# Antibody mutations against a bacterial ester cyclase

The target, a bacterial ester cyclase: MSTEANKAIVQRFFDEVCNGRKLDVADELFTANHIYHDPSLPGIPSGPEGMKLTVSIYQKGLPDVHWQVNEMIADGDTVMTRWTGGGTQTGELAGNPPIPPTGKQVSVEGVWTHHLAGGKIVESSNVWDTLGMLQQLGVIPTGAPA

The starting antibody Fv, numbered sequentially along each chain: VH: QVQLQESGPGLVKPSETLSLTCTVSGFSIAGYNLHWVRQAPGKGLEWLGVIATSGFTKYNTPFTSRLTISVDTSKNQFSLKLSSVTAADTAVYYCARTQFMAFDHWGQGTLVTVSS VL: EIVLTQSPDFQSVTPKEKVTITCRASQSVRKNLHWYQQKPDQSPKLLIKHANTLESGIPSRFSGSGSGTDFTLTINSLEAEDAATYYCQQSNSLPWTFGQGTKLEIK

Co-folded model of the target and the binder:
């Protein structure tokens, strides 16, 4: 697949799955054995269900959540997207420990990396400002999140 | 098509309770933060409060003793009750939703007049 | 509570001119500042979100800039349909607040 075709697939992930709340579109975009890496979310299942779970955690905790694409760079079968995301935390954010609703506003940056094969996403990783989120939520008095 | 529509009595007597309902179509309210905003005739916009289906609520400071916002997910509706109204509460009342903290969709608004 | 002060309150403008509206926050709102257009007897309409991001479907003659406390809405090459009242709104902290509004009229 061309780098432009790979970018279009990743753009659909942002537009439809994340921001459009069309979680079932993940079945079209991700392989059955897709692997997701996010240090803040251990134990994510493989396949599209793992990605649906990941996105839904933030949709539940931040009902108005949005991921704004700042830039997207593709080389070979890899697409890297720098995003700004956030919303108002009026729901519980899953985690250890879970964060009860704070009513606070979050805006943080991150990079989502996707590896594609045959027009589908086979592996993804997300590195993002989790410390910034926890500080903005006011749940860290002196150090790193729990 | 995303739509929000306010409904309720357009005339309320002083000291009584103003009661409005927002009926939503094109999306489930369970996945959004839901707001009320009002605008007195010829004046600017005033944020009243927010509710999420988690049970979270927050009201603007002048209204904390008089305002109740509630949600009914089975009817895809949320509502506003403002008690002890005066002429100062005469306004167009909007329901709205947000995405990433910005009001991306608004109802058409309904004028409520507080008059004896 | 964060107070937003817009300038000017009113402006009479000629079509095709560049128009600048400012919004100053009483404390930093970072980039959590949004702009709305409201025409007579209509609901507000989102134009710019997060200081500088154009909402889908909004003409490219609209742009926003700023962060912290000082923000600007710019209309490049004003059109007659842009006659309206413009509001800034902060979402940095609850309670959310709006600016007092800026009314644009076409000469």
């Amino acid at each position: 697949m061309s780098t432009e075709a790979n970018k279009a697939i990743v753009q659909r992930f942002f537009d439809e799955v994340c921001n459009g709340r069309k979680l079932d579109v993940a079945d079209e975009l991700f392989t059955a054995n897709h692997i997701y890496h996010d240090p803040s979310l251990p134990g994510i299942p493989s396949g599209p269900e793992g990605m649906k779970l990941t996105v839904s955690i933030y949709q539940k905790g931040l009902p108005d959540v949005h991921w704004q694409v700042n830039e997207m760079i593709a080389d070979g079968d890899t697409v890297m997207t720098r995003w700004t995301g956030g919303g108002t935390q009026t729901g519980e954010l899953a985690g250890n420990p879970p964060i009860p609703p704070t009513g606070k506003q979050v805006s943080v940056e991150g990079v989502w990396t996707h590896h594609l094969a045959g027009g589908k996403i086979v592996e993804s990783s997300n590195v993002w400002d989790t410390l910034g989120m926890l500080q903005q939520l006011g749940v860290i008095p002196t150090g790193a999140p729990a | 098509q995303v739509q929000l529509q306010e409904s309720g009595p357009g005339l309320v007597k002083p000291s009584e309770t103003l009661s409005l309902t927002c009926t939503v179509s094109g999306f489930s309210i369970a996945g959004y933060n839901l707001h009320w905003v009002r605008q007195a005739p010829g004046k600017g916009l005033e944020w009243l409060g927010v509710i999420a289906t988690s049970g979270f609520t927050k009201y603007n400071t002048p209204f904390t003793s008089r305002l109740t916002i509630s949600v009914d997910t089975s009817k895809n509706q949320f509502s506003l009750k403002l008690s002890s109204v005066t002429a100062a509460d005469t306004a167009v009342y909007y329901c709205a939703r947000t995405q990433f903290m910005a009001f991306d969709h608004w109802g058409q608004g309904t004028l409520v007049t507080v008059s004896s | 509570e964060i107070v937003l002060t817009q300038s000017p309150d009113f402006q009479s403008v000629t079509p095709k001119e560049k128009v600048t509206i400012t919004c100053r926050a009483s404390q930093s709102v970072r980039k959590n500042l949004h702009w709305y257009q409201q025409k007579p007897d209509q609901s507000p309409k989102l134009l710019i979100k997060h200081a500088n991001t154009l909402e889908s479907g909004i003409p490219s003659r609209f742009s926003g800039s700023g962060s912290g406390t000082d923000f600007t809405l710019t209309i490049n090459s004003l059109e007659a349909e842009d006659a309206a009242t413009y509001y800034c709104q902060q979402s940095n902290s609850l309670p959310w607040t709006f600016g007092q509004g800026t009314k644009l009229e076409i000469k």

All structures and outcomes here are computed rather than measured, with effects on binding estimated by scoring the interfaces of predicted complexes.

## Round 1: VH Phe100 to Leu, VL Ser93 to Ala

What happens when CDR-H3 and CDR-L3 each receive a smaller side chain?

Result: The variant is far inferior by the score to the starting design, which remains the template, the best design so far. VH Phe100 lies against target His66, Thr84 through Gly87, and Ser107, whereas VL Ser93 only grazes target Gln105. The variant cannot be placed reliably. Losing the ring is the likelier cause, though this round does not separate the mutations.

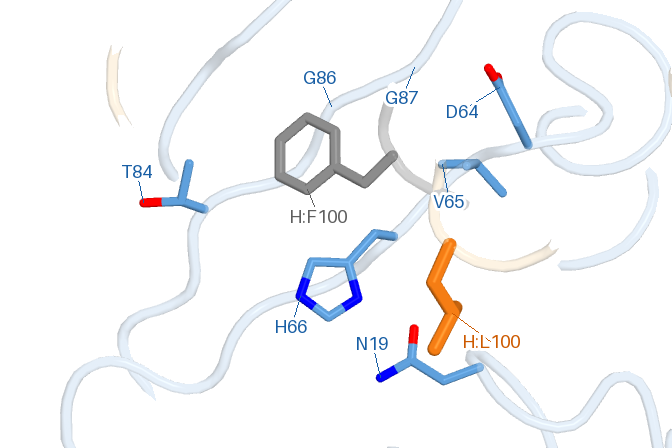
VH Phe100 to Leu near target Asp64, His66 and Gly86, with the old side chain gray, the new one orange and target residues blue. Here and below, any dashes link polar atoms that lie close in one sampled model; only those that persist from model to model count as bonds in the text.

## Round 2: VL Asn92 to Glu

How does a negative charge fare in CDR-L3?

Result: It is superior by the score, and VL Glu92 enters the template. Both Asn and Glu only brush target Gln105, and VL Thr53 loses its hydrogen bond to target Gln68. The contacts do not explain the gain.

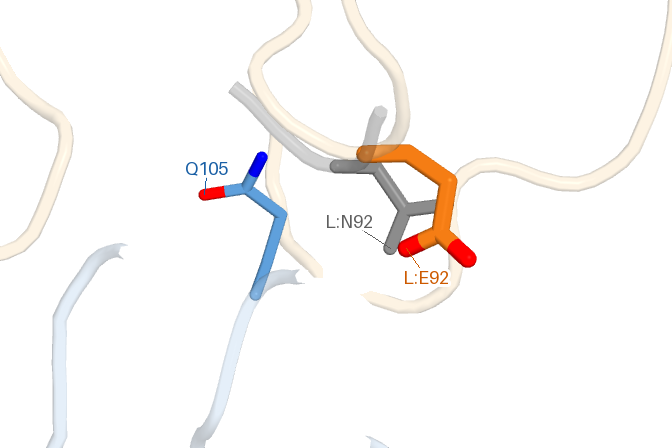
VL Asn92 to Glu beside target Gln105.

## Round 3: VH Tyr32 to Phe, VH Phe56 to Gln

What if CDR-H1 drops a hydroxyl while CDR-H2 trades a ring for an amide?

Result: By the score, this pair is far inferior. In the template, VH Tyr32 rests against target Arg21, and VH Phe56 against target Thr90 and Gly103. No dependable binding arrangement emerges for the variant. Polar Gln may replace the ring poorly, but either mutation could be responsible.

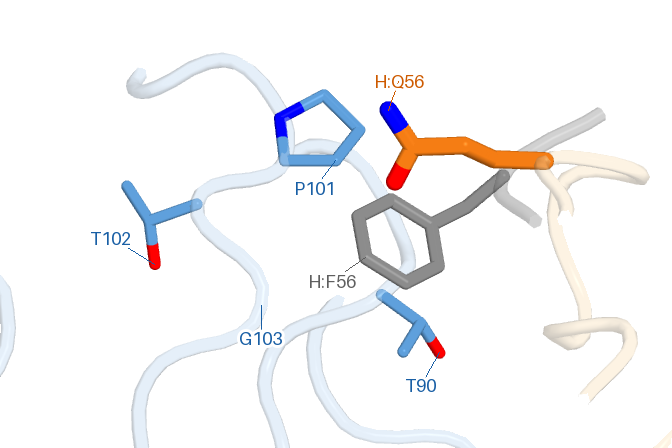
VH Phe56 to Gln near target Thr90 and Gly103, with the variant laid onto the template's pose.

## Round 4: VH Gly31 to Asp, VL Glu92 to Asn

What comes of adding a charge to CDR-H1 while VL position 92 returns to Asn?

Result: The combination is far inferior by the score. VH Gly31 only skims target Arg21 and Pro63, as VL Glu92 does target Gln105. The variant's placement is uncertain, and such light contacts offer no clear reason.

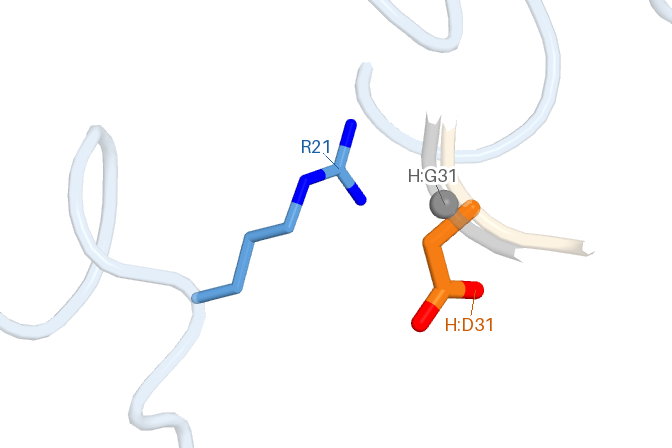
VH Gly31 to Asp beside target Arg21.

## Round 5: VH Asn33 to Tyr, VH Met101 to Thr

How do a larger CDR-H1 residue and a shorter CDR-H3 residue combine?

Result: They give a design far inferior by the score. VH Asn33 hydrogen-bonds to target Asp64 and Thr90, while VH Met101 bonds to Asp64 through its backbone and lies against target Gly87 and Gln105. The variant docks differently, with Tyr33 on target Leu53 and Thr101 grazing target Gly43. Tyr may be too bulky for the original polar site, although Thr could also contribute.

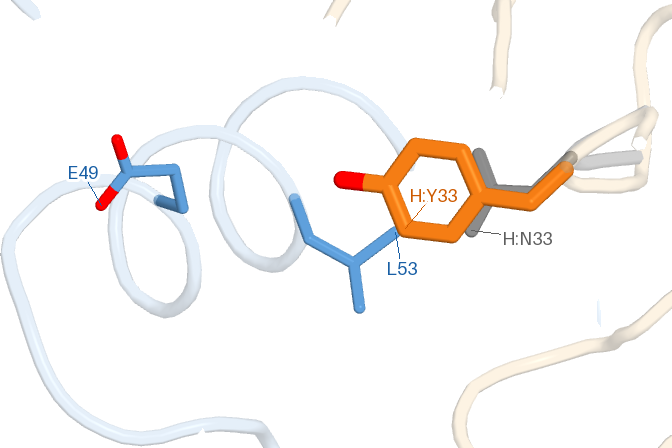
VH Asn33 to Tyr near target Glu49 and Leu53, with the old binder laid onto the new pose.

## Round 6: VH Gly31 to Asp

What does this CDR-H1 mutation do alone?

Result: It is inferior by the score. Where Gly hardly reaches the target, Asp packs against target Arg21 and forms a salt bridge and a backbone hydrogen bond with it. VH Thr98 also gains a hydrogen bond to target Asp64. The added contacts do not explain the decline; stripping water from the charges or losing glycine's flexibility may offset them.

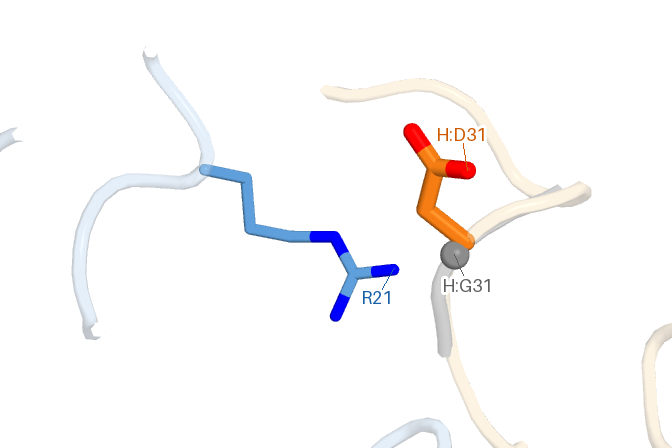
VH Gly31 to Asp with target Arg21.

## Round 7: VH Gly31 to Asp, VH Leu34 to Trp

What if the same Asp arrives with a large aromatic residue in its loop?

Result: This pair is superior by the score, and both mutations join the template. VH Asp31 rests against target Arg21 without the salt bridge, and neither Leu34 nor Trp34 touches the target consistently. VH Tyr32 gains a backbone hydrogen bond with target Pro63, while VH Asn33 stops packing against that proline. Only Trp34 distinguishes this variant from round 6, so it makes the difference alongside Asp31, perhaps by reshaping CDR-H1 from within.

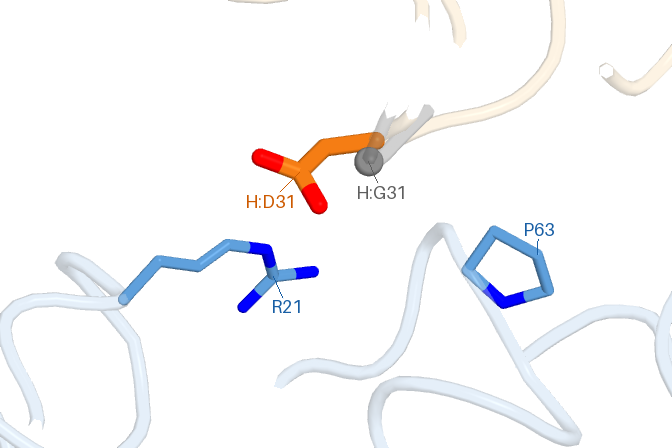
VH Gly31 to Asp near target Arg21 and Pro63.

## Round 8: VH Ser54 to Leu

How does CDR-H2 respond to a hydrophobic group in place of a hydroxyl?

Result: Leu is far inferior by the score. Ser54 hydrogen-bonds to the backbone of target Thr90, and the variant has no reliable pose. Leu cannot form that bond and may also crowd the target loop.

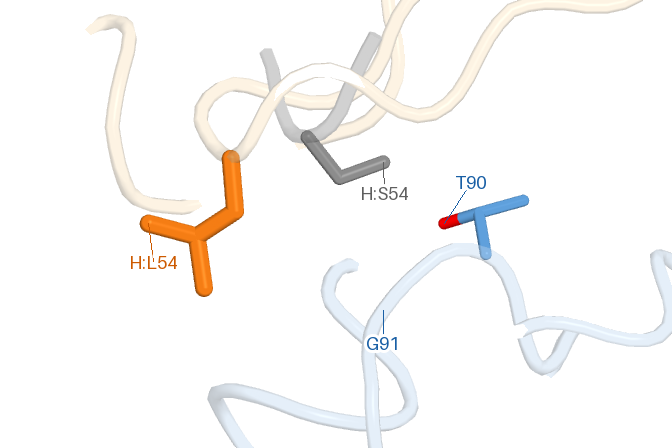
VH Ser54 to Leu beside target Thr90 and Gly91.

## Round 9: VH Phe56 to Met

What follows when a flexible hydrophobic chain replaces the CDR-H2 ring?

Result: By the score, Met is far inferior. Phe56 sits against target Thr90 and Gly103, and with Met the prediction settles on no convincing complex. These loop residues seem to need a flat, rigid partner as well as a hydrophobic one.

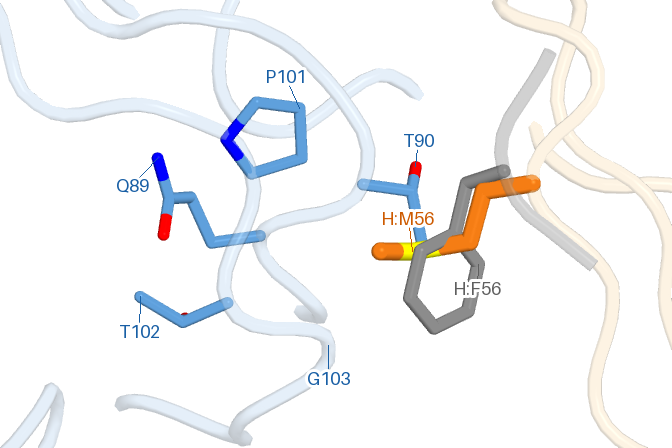
VH Phe56 to Met near target Thr90, Pro101 and Gly103.

## Round 10: VH Phe100 to Met

How does the same exchange play out in CDR-H3?

Result: The variant is inferior by the score. Met keeps target His66 and Gly86 but gives up Thr84, Gly85, Gly87, Ser107 and the backbone bonds to Asp64. VH Gln99 also stops packing against His66, and VH Met101 loses its bond to Asp64. A new backbone hydrogen bond from VL Ser91 to target Gln105 apparently does not compensate.

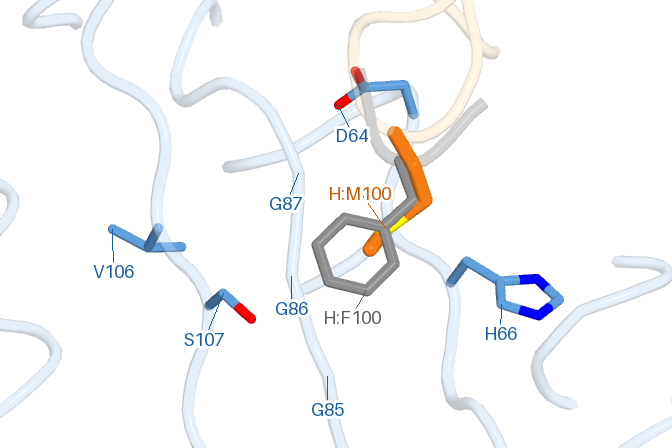
VH Phe100 to Met near target Asp64, His66, Gly86 and Ser107.

## Round 11: VL Glu92 to Tyr

What does an aromatic residue do at this CDR-L3 position?

Result: Tyr is inferior to Glu by the score. Each only grazes target Gln105, and VH Asn33 gains packing against target Asp64. The contacts leave the preference for Glu unexplained.

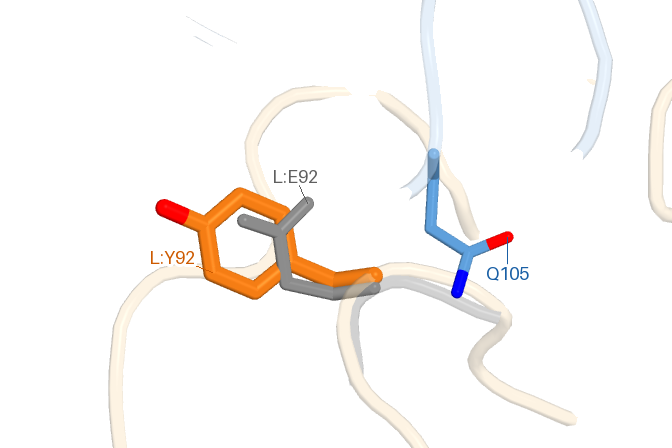
VL Glu92 to Tyr beside target Gln105.

## Round 12: VH Phe100 to Leu

How does this mutation fare without an accompanying VL change?

Result: Alone, it is far inferior by the score. Of Phe's partners, Leu retains only target His66 and Gly86, and both VH residues 100 and 101 lose their backbone bonds to target Asp64. Glycines leave a strand's backbone exposed, and a flat ring probably covers that surface better than a branched chain.

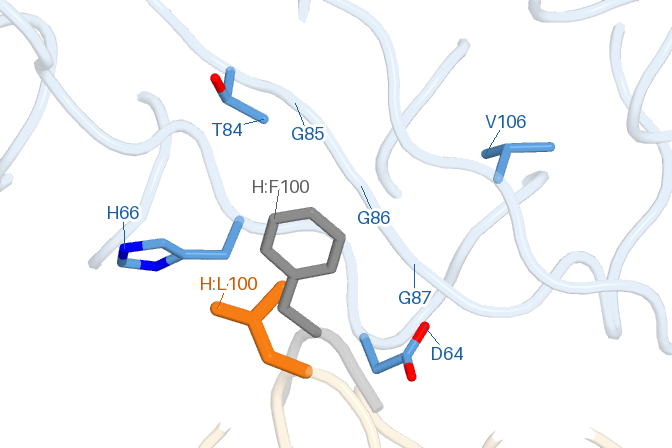
VH Phe100 to Leu near target Asp64, His66 and Thr84 through Gly87.

## Round 13: VH Gln99 to Pro

What is the effect of stiffening the CDR-H3 backbone?

Result: Pro is far inferior by the score. Gln lies against target His66, whereas Pro only brushes Asp64, Val65 and His66. Neighboring VH Phe100 loses a backbone bond to Asp64 and its packing with target Thr84 and Ser107. Proline probably shifts that ring, outweighing new CDR-H1 contacts with target Asn19 and Asp64.

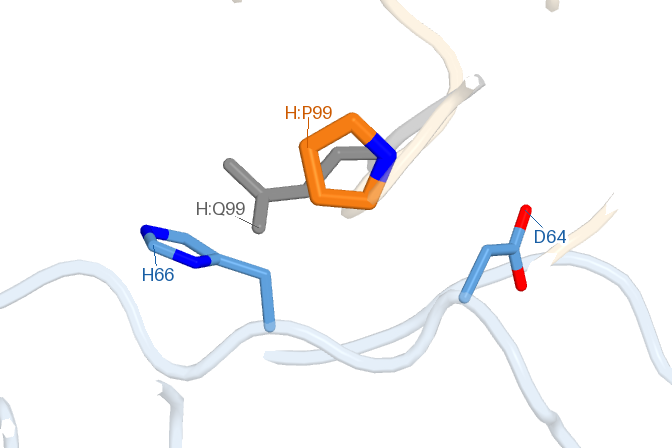
VH Gln99 to Pro beside target Asp64 and His66.

## Round 14: VH Ser54 to Gly

What if this CDR-H2 position has no side chain?

Result: The design is inferior by the score. The hydrogen bond to the target Thr90 backbone disappears, and Gly makes no lasting contact. The penalty is smaller than with Leu, suggesting that both the hydroxyl and a small size matter.

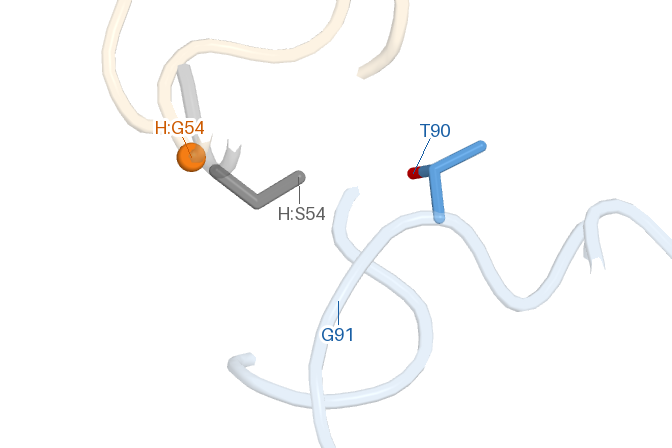
VH Ser54 to Gly beside target Thr90 and Gly91.

## Round 15: VH Phe56 to Trp, VH Phe100 to Arg

How do a larger CDR-H2 ring and a positive charge in CDR-H3 perform?

Result: Together they are far inferior by the score. The template's rings cover target Thr90 and Gly103 and the strands around His66 and Gly86, while the variant cannot be positioned with confidence. Arg may suit those strands poorly, or Trp may be too large; the effects are not separated.

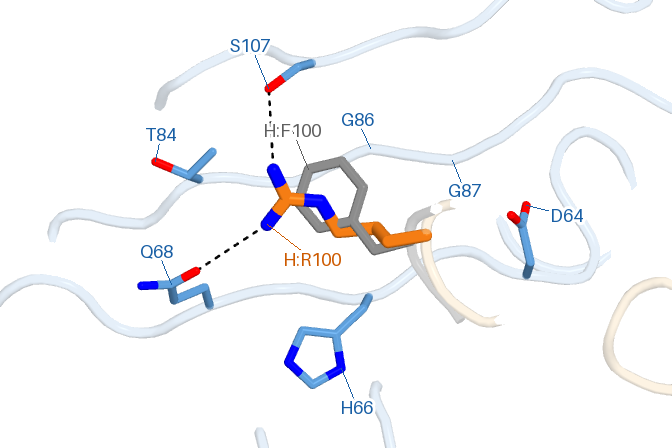
VH Phe100 to Arg near target Asp64, His66, Gln68 and Thr84.

## Round 16: VH Phe100 to Gln, VH Met101 to Gln

What happens when adjacent hydrophobic CDR-H3 residues become polar?

Result: By the score, the variant is far inferior. The antibody shifts, with Gln100 hydrogen-bonding to target His66 and Gln101 to the backbones of target Asp64 and Gly86. The former packing along target Thr84 through Gly87 is gone, and CDR-H1 loses VH Asp31's contact with target Arg21 and hydrogen bonds to target Pro63 and Asp64. The new polar bonds appear a poor exchange.

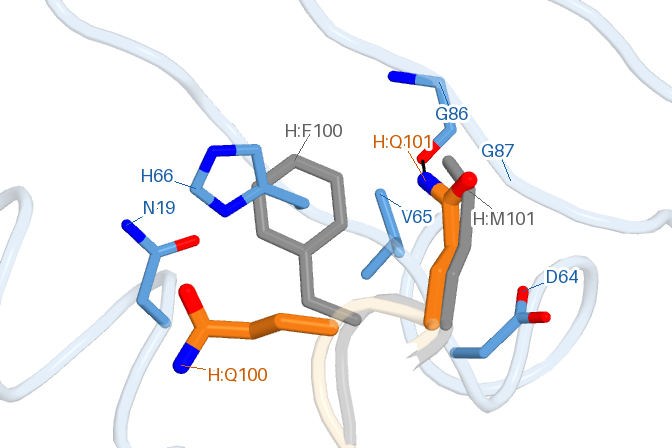
VH Phe100 to Gln and VH Met101 to Gln near target Asn19, Asp64, His66 and Gly86, with the old binder laid onto the new pose.

## Round 17: VH Phe100 to Ala

What does trimming this side chain to a methyl group do?

Result: Ala is far inferior by the score. It keeps the backbone-to-backbone bond with target Asp64 and touches His66, but no longer covers Thr84 through Gly87 or Ser107. That backbone pairing seems insufficient without the ring.

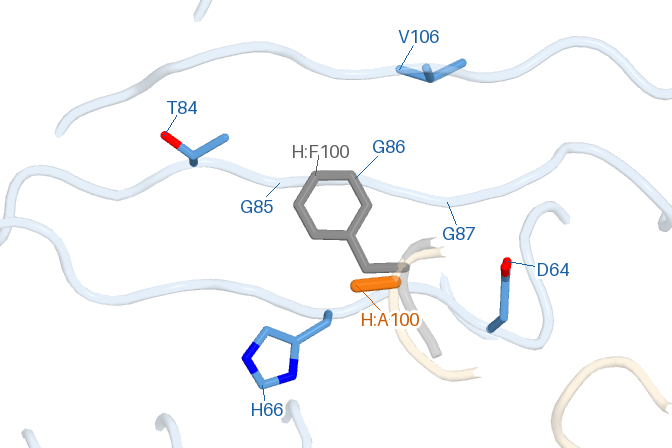
VH Phe100 to Ala near target Asp64, His66 and Thr84 through Gly87.

## The design with VH Asp31, VH Trp34 and VL Glu92

The round 7 template is the best overall, far superior by the score to the starting design, and its interface is predicted with confidence.

Its sequence: VH: QVQLQESGPGLVKPSETLSLTCTVSGFSIADYNWHWVRQAPGKGLEWLGVIATSGFTKYNTPFTSRLTISVDTSKNQFSLKLSSVTAADTAVYYCARTQFMAFDHWGQGTLVTVSS VL: EIVLTQSPDFQSVTPKEKVTITCRASQSVRKNLHWYQQKPDQSPKLLIKHANTLESGIPSRFSGSGSGTDFTLTINSLEAEDAATYYCQQSESLPWTFGQGTKLEIK

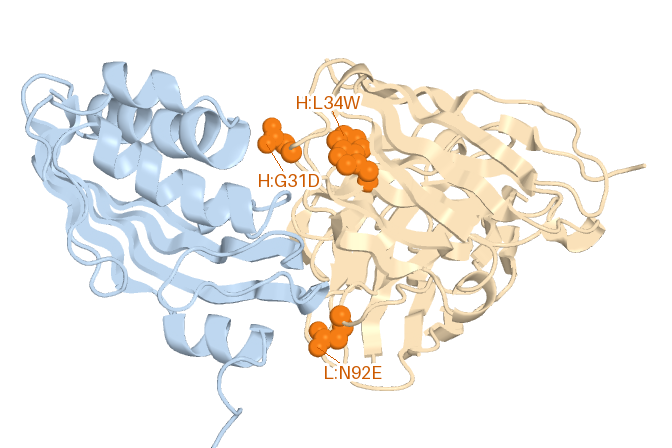
The final complex, with the target pale blue, the binder pale orange and side chains that differ from the start as orange spheres.

What does this target want from a binder?

The predictions favor a flat aromatic ring at VH 100, covering target His66 and the glycine-rich strand while the CDR-H3 backbone bonds to target Asp64. Beside it, VH Gln99 meets His66 and VH Met101 meets Gly87 and Gln105. Around target Thr90, they favor a small hydrogen-bonding Ser at VH 54 and Phe at VH 56. VH Asn33 links target Asp64 and Thr90, although neither it nor Met101 is tested alone. Away from the main contacts, they favor Glu at VL 92, and Asp at VH 31 when paired with Trp at VH 34.

The predictions disfavor replacing either Phe with a nonaromatic side chain, putting Pro at VH 99, and removing the hydroxyl at VH 54. An extra salt bridge or hydrogen bond does not by itself ensure stronger predicted binding.